The target is adenosylcobinamide kinase from Actinomycetes.

Target sequence: MRTLVLGGIRSGKSRWAEETIADSLTPEQPVRYLASGPATDSDSAASQDWDQRVARHRDRRPGHWSTVETDDITTQLRQVPDTPTLVDDLGTWLTSAMDSHRAWEGGSPPAALQDTIDDMLAAVGEFGSTLVLVSPEVGLTVVPATASGRRFADELGTLNQRMAALCDRVVLVVAGQAVPIKPSRA

Starting minibinder sequence: GRDEDQRLFSKLMREYLLFANDDDDDPEEILEFFNKTKDKIYNGGGSDDAIEFFEELREFIETFIKR

Here is the predicted structure of the unmutated complex.
């Protein structure tokens, strides 16, 4: 079962996603938590602050869960297709994809960015276990009113629509409460 | 230059989205990251777009800090 969890700023979407995947499993089943890695050109001080933040977030999760810090969701989904996985989140994944393809500025976004997005969506469709994906809802997220900010909002909005089409269930989390957008069909 | 702007957009948006995802994240820690990048943006010749991008996110994060 694939679930897309949308929400705005500090909506509780990540906590709701963690509780939902845990409740769908037996207590002993592991979850792979896929989180964004640090920025590649961060200085040493910024990298240490990032490591401490990641450790704090990991320590709040059940001890039998594993955290995989990566910008490469596609490879992780394909290499371990049968373990329940929580992706948190598609927005930070998109920042990495856009950085890798220098897609924040210039003319039309490069075709290589779309190839990267297509490949990640294919890996989601191929995944063989319970999958929960967290993503920011563009209309409930502050995005800078600049050309680069609008491009990010456009790409994220399109990604969310394409991901929703692949998911069995889509919810919007507002104030910690899940509103069904695409209810799971029983 | 332009390559520097790409990395600044990515870093700033990523940190902001991580803050936005988790109610337990301290807005002051995120703001410290933004303040550390300020000189790179202003003294490194950041474009007007990069400056506006930075300031809009920084100002929004500040609304979560009691003054």
């Amino acid at each position: 079962m694939r679930t897309l969890v949308l929400g705005g700023i500090r909506s509780g979407k990540s906590r709701w996603a963690e509780e939902t995947i845990a409740d769908s499993l037996t207590p002993e089943q592991p979850v792979r938590y896929l989180a964004s890695g640090p920025a590649t050109d961060s200085d040493s001080a910024a990298s240490q602050d990032w490591d401490q933040r990641v450790a704090r977030h990991r320590d709040r999760r059940p001890g039998h869960w594993s955290t995989v810090e990566t910008d490469d969701i596609t490879t992780q989904l394909r290499q371990v297709p049968d373990t329940p996985t929580l992706v948190d989140d598609l927005g930070t994944w998109l920042t990495s994809a856009m950085d890798s393809h220098r897609a924040w500025e210039g003319g039309s976004p490069p075709a290589a960015l779309q190839d990267t997005i297509d490949d990640m969506l294919a890996a989601v469709g191929e995944f063989g276990s319970t999958l929960v994906l967290v993503s920011p809802e563009v209309g409930l997220t502050v995005v800078p009113a600049t050309a680069s900010g609008r491009r990010f909002a456009d790409e994220l909005g399109t990604l969310n629509q394409r991901m929703a089409a692949l998911c069995d269930r889509v919810v919007l989390v507002v104030a910690g409460q899940a509103v069904p957008i695409k209810p799971s069909r029983a | 230059g332009r390559d520097e702007d790409q990395r600044l957009f990515s870093k700033l948006m990523r940190e902001y989205l991580l803050f936005a995802n988790d109610d337990d994240d301290d807005p002051e820690e995120i703001l410290e990251f933004f303040n550390k990048t300020k000189d790179k943006i202003y003294n490194g010749g950041g474009s007007d777009d990069a400056i506006e991008f930075f300031e809009e996110l920084r100002e929004f994060i500040e609304t979560f800090i009691k003054r």

All complexes described here are modeled, and the binding outcomes are predicted from them rather than measured.

## Positions 6 and 11

The first mutant, with histidine in place of Gln6 and glutamate in place of Lys11 in binder helix 1, has higher predicted affinity than the starting design. His6 keeps a hydrogen bond to the backbone of target Trp104, loses one to Arg102 and adds contact with Glu105. Position 11 trades a salt bridge with target Asp41 for a hydrogen bond to Thr40. Neither mutation can be credited alone, and both enter the incumbent, the best design so far.

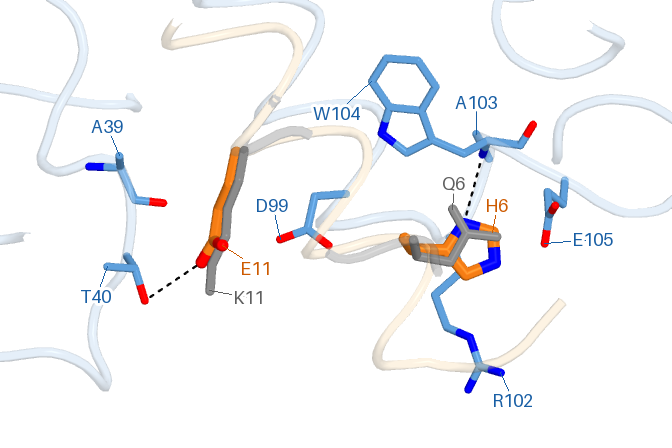
His6 and Glu11 near target Trp104, Glu105 and Thr40, with old side chains gray, new ones orange and target residues blue. Dashes in these pictures mark polar contacts in a single prediction; the discussion ignores those that don't recur across predictions.

## Positions 9 and 64

Isoleucine in place of Phe9 and tryptophan in place of Phe64 leave predicted affinity about the same. Ile9 still meets target Trp104 and Glu105 but no longer reaches Ser148, while Trp64, in helix 3, shifts from target Arg10 to Ile9. Neither is kept.

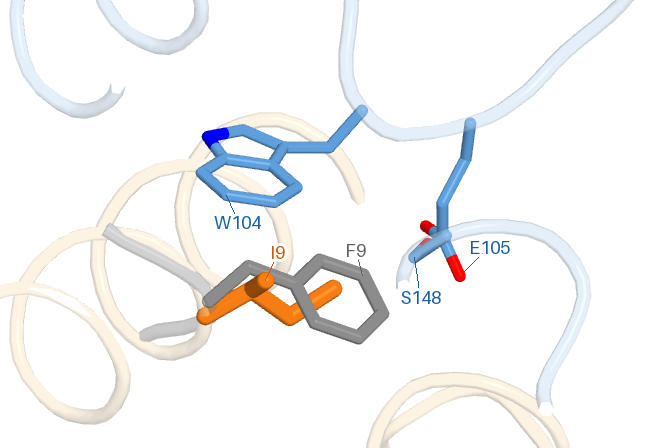
Isoleucine in place of Phe9, beside target Trp104, Glu105 and Ser148.

## Tyrosine at position 9

With tyrosine in place of Phe9, predicted affinity is higher. The ring retains its contacts with target Trp104, Glu105 and Ser148, and the added hydroxyl hydrogen-bonds to Glu105. Gaining a polar partner without sacrificing aromatic packing plausibly explains the improvement, and Tyr9 joins the incumbent.

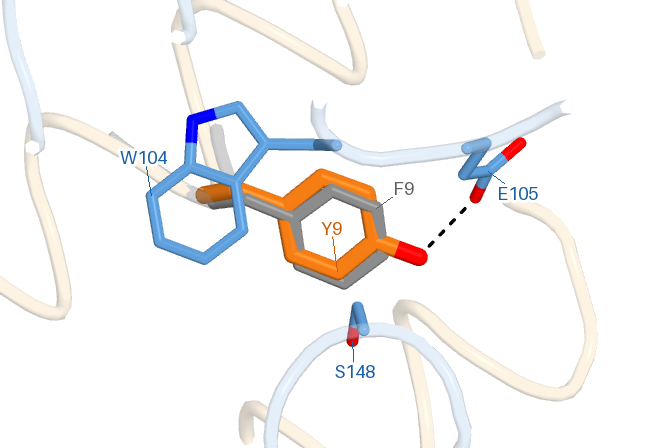
Tyrosine in place of Phe9, beside target Trp104, Glu105 and Ser148.

## Position 3

Alanine in place of Asp3 makes little difference to predicted affinity. A salt bridge to target Arg102 disappears, leaving only a glancing contact, so this ion pair at the start of helix 1 seems to contribute little. Asp3 stays.

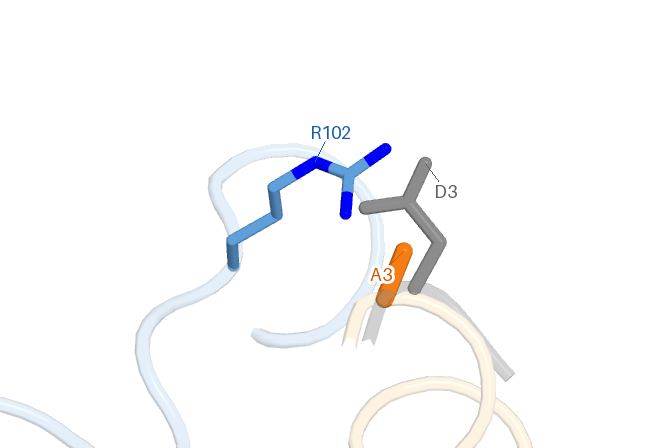
Alanine in place of Asp3, near target Arg102.

## Positions 14 and 64

Predicted affinity is lower with lysine in place of Arg14 and tyrosine in place of Phe64. Lys14 keeps contact with target Thr92 and adds a salt bridge to Asp71 and a hydrogen bond to Ser96; Tyr64 adds a hydrogen bond to target Arg10. Although binder Asp23 loses its packing against that arginine, the contacts do not readily explain the decline. The incumbent stands.

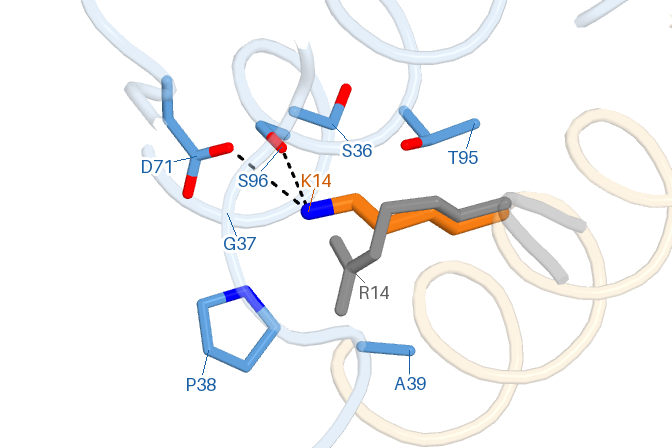
Lysine in place of Arg14, among target Ser36, Ala39, Asp71 and Ser96.

## Position 57

Phenylalanine in place of Leu57 gives far lower predicted affinity and is discarded. Either side chain rests against target Pro144, but in the mutant, binder Phe64 loses contact with target Arg10. The bulkier ring may displace helix 3, so that the cost appears two turns away.

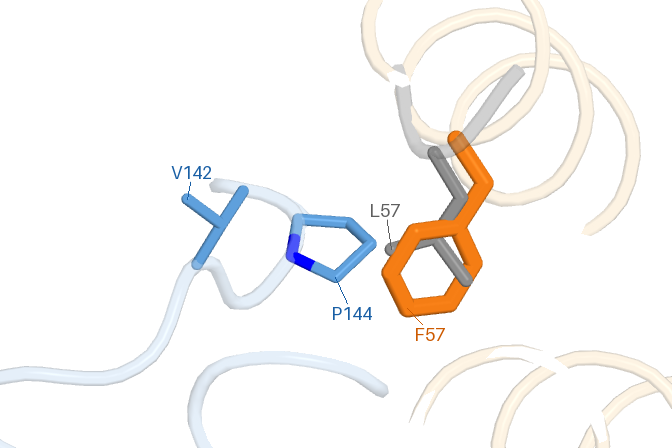
Phenylalanine in place of Leu57, near target Val142 and Pro144.

## Positions 9, 20, 21 and 33

This mutant carries valine in place of Tyr9, serine in place of Ala20, glutamate in place of Asn21 and leucine in place of Phe33, and its predicted affinity is far lower. Asn21 hydrogen-bonds to target Lys13, Asp88 and Asp89; glutamate forfeits those bonds and brings a negative charge beside both aspartates. Val9 loses target Glu105 and Ser148, Ser20 preserves alanine's contacts, and Leu33 moves from target Ala46 to Asp49 and Trp50. Repulsion and the missing ring are likely causes, though neither is isolated. Nothing is retained.

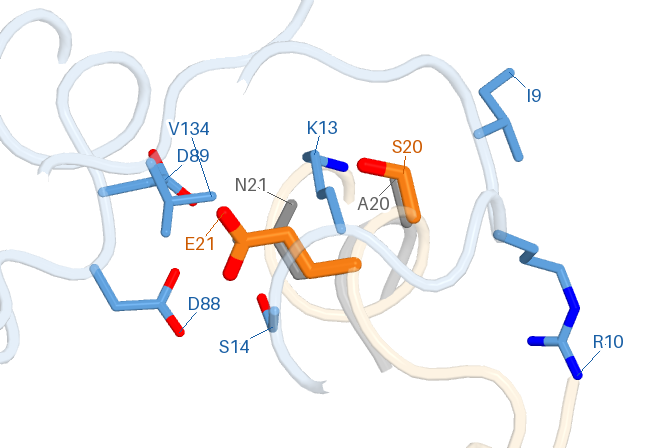
Glutamate in place of Asn21 and serine in place of Ala20, near target Arg10, Lys13, Asp88 and Asp89.

## Positions 1, 29, 33 and 49

Combining glutamate in place of Gly1, aspartate in place of Glu29, leucine in place of Phe33 and tyrosine in place of Asp49 yields much lower predicted affinity. In helix 3, Asp49 accepts hydrogen bonds from target Ala147 and Ser148, which the large tyrosine does not reproduce. The shorter Asp29, in helix 2, loses a salt bridge to target Arg56, and position 1 loses a backbone bond to target Glu105. Any of these may contribute, as may Leu33, and the incumbent is unchanged.

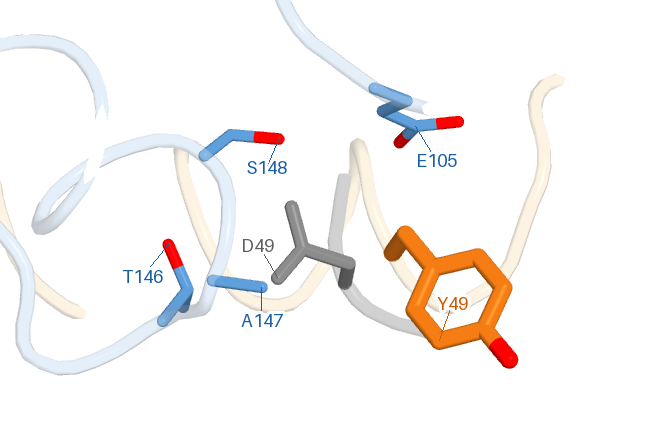
Tyrosine in place of binder Asp49, near target Glu105, Ala147 and Ser148.

## Arginine at position 9

Arginine in place of Tyr9 roughly matches the incumbent in predicted affinity. Its long side chain covers the same target residues, forming a salt bridge with Glu105 and a hydrogen bond with Ser148. Reach and a polar tip can apparently substitute for the ring, but Tyr9 remains.

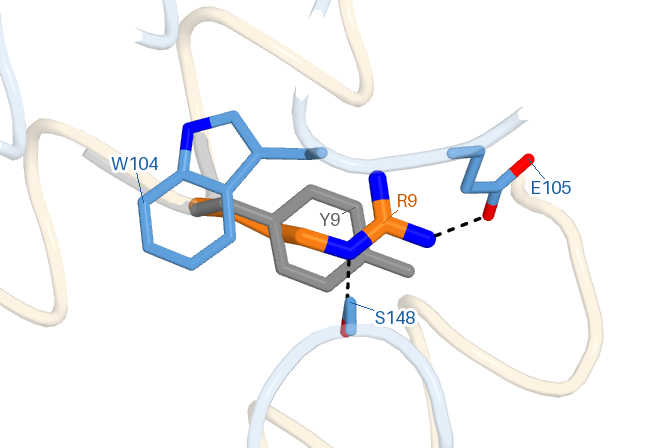
Arginine in place of Tyr9, beside target Trp104, Glu105 and Ser148.

## Positions 19, 52, 57 and 64

With tyrosine in place of Phe19, aspartate in place of Glu52, glutamine in place of Leu57 and alanine in place of Phe64, predicted affinity is far lower. In the incumbent, both phenylalanines lie against target Arg10, Glu52 against target Thr146 and Leu57 against target Pro144. Lost nonpolar packing is a reasonable suspicion, but the mutant cannot be placed reliably on the target, so its contacts are unknown. It is set aside.

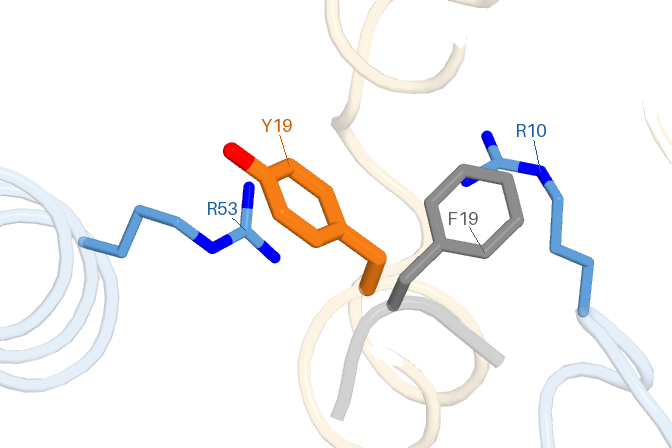
Tyrosine in place of Phe19, shown with target Arg10 and Arg53.

## Position 13

Tyrosine in place of Met13 lowers predicted affinity. Methionine fits among target Thr95, Trp104 and Phe152. Tyrosine reaches target Pro144 and bonds to the Val142 backbone, but leaves Trp104, while binder Leu17 loses target Phe152. The site seems to suit a flexible nonpolar chain better than a rigid ring, and Met13 is kept.

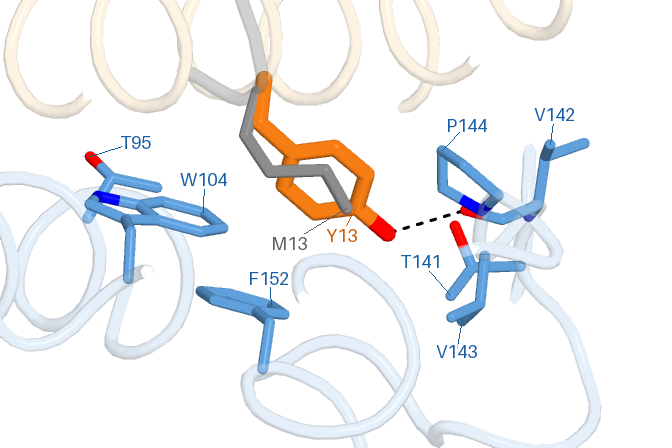
Tyrosine in place of Met13, among target Thr95, Trp104, Val142 and Phe152.

## Positions 5, 15, 23 and 25

This mutant carries arginine in place of Asp5 and of Glu15, with glutamate in place of Asp23 and of Asp25, and its predicted affinity is higher. Arg5 turns a repulsion with target Glu105 into a salt bridge. Arg15 does the reverse at target Arg53, but Glu25, in the loop after helix 1, now pairs with that arginine instead of bonding to target His57. Glu23 maintains the contacts with target Arg10. Better overall charge matching may account for the gain, and all four enter the incumbent together.

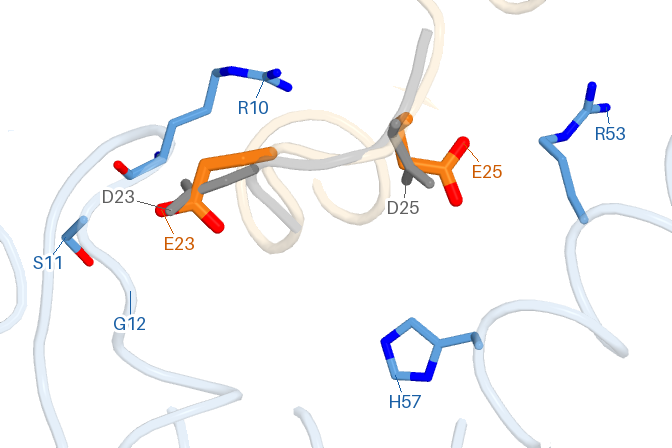
Glutamate in place of Asp23 and Asp25, near target Arg10, Arg53 and His57.

## Positions 3 and 23

Proline in place of Asp3, with aspartate in place of Glu23, results in lower predicted affinity. Pro3 loses the salt bridge to target Arg102, but alanine loses it without penalty, and Asp23 keeps the contacts with target Arg10. Proline's constrained backbone or aspartate's shorter reach could matter; the contacts do not settle it. Neither is adopted.

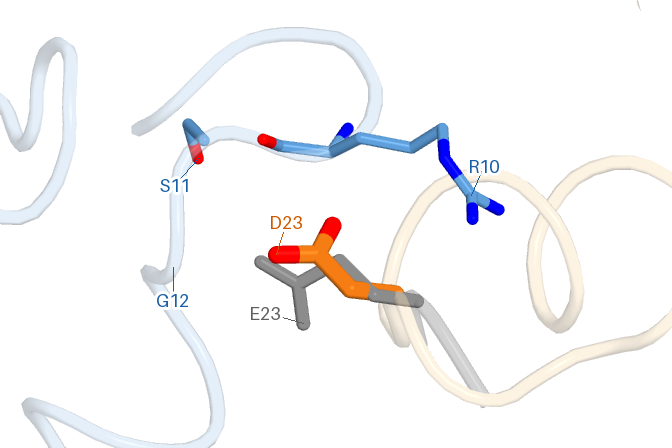
Aspartate in place of Glu23, beside target Arg10, Ser11 and Gly12.

## Positions 3 and 7

Alanine in place of Asp3 and histidine in place of Arg7 leave predicted affinity essentially unchanged. The salt bridge to target Arg102 is again lost, while His7 touches target Ala39 and adds a side-chain hydrogen bond to Asp99. The incumbent holds.

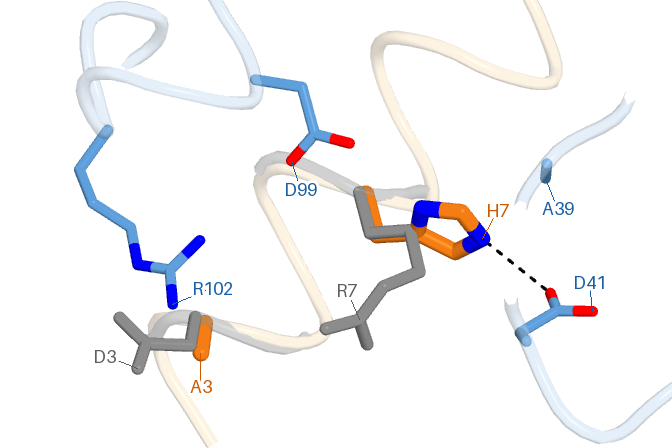
Histidine in place of Arg7 and alanine in place of Asp3, near target Ala39, Asp99 and Arg102.

## Position 7

On its own, histidine in place of Arg7 has no appreciable effect on predicted affinity. It supplements the backbone bond to target Asp99 with a side-chain bond, perhaps one that merely replaces a bond to water. The preceding pair thus appears individually neutral, and Arg7 stays.

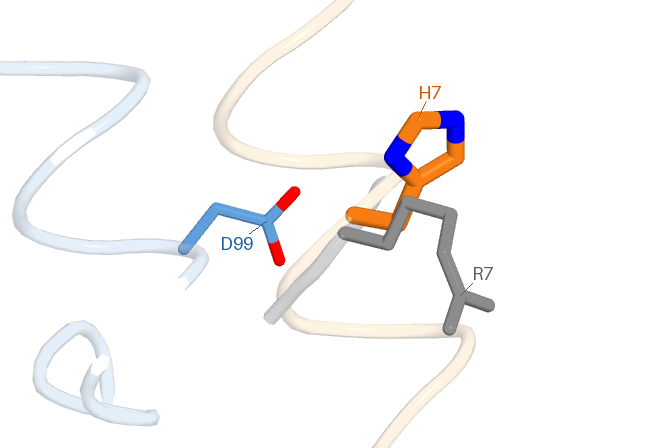
Histidine in place of Arg7, beside target Asp99.

## Positions 10 and 64

With alanine in place of Ser10 and tyrosine in place of Phe64, predicted affinity is much lower. Alanine still touches target Thr95, Asp99 and Trp104, but lacks the hydroxyl that bonds to Trp104 and the Thr95 backbone. Unsatisfied polar partners are a plausible cause. However, Tyr64, despite its hydrogen bond to target Arg10, also appears in the unfavorable Lys14 mutant and may share responsibility. Both mutations are rejected.

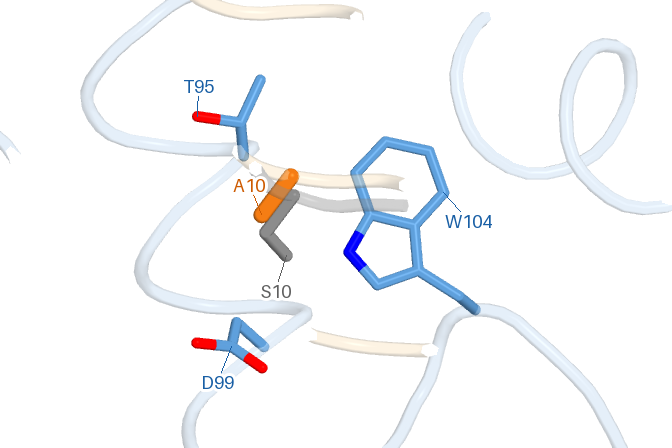
Alanine in place of Ser10, among target Thr95, Asp99 and Trp104.

## The final design and the target's preferences

The best design carries Arg5, His6, Tyr9, Glu11, Arg15, Glu23 and Glu25, and its predicted affinity is far higher than that of the start.

Final sequence: GRDERHRLYSELMRRYLLFANDEDEDPEEILEFFNKTKDKIYNGGGSDDAIEFFEELREFIETFIKR

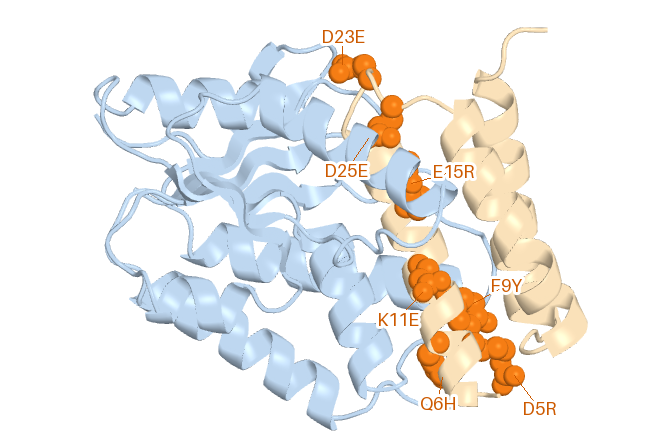
The final complex, with the target pale blue, the binder pale orange and side chains that differ from the start as orange spheres.

The predictions favor a first helix that combines packing with polar contacts around target Trp104 and Glu105. The clearest evidence supports a large hydrogen-bond donor, tyrosine or arginine, at binder position 9, and flexible methionine at 13. In helix 3, position 57 favors leucine against target Pro144.

Evidence from combined mutations is less certain. It supports arginine at 5, histidine at 6, a small hydroxyl at 10, a neutral amide at 21, aspartate at 49 and phenylalanine at 64, with glutamates at 25 and 29 facing target Arg53 and Arg56. Positions 3 and 7 tolerate alanine and histidine, respectively.

The predictions disfavor the aromatic rings tried at 13 and 57 and, more tentatively, negative charge beside target Asp88 and Asp89 or removal of the hydrogen bonds made by binder Ser10 and Asp49. An added hydrogen bond does not by itself ensure higher predicted affinity, particularly when existing packing is lost.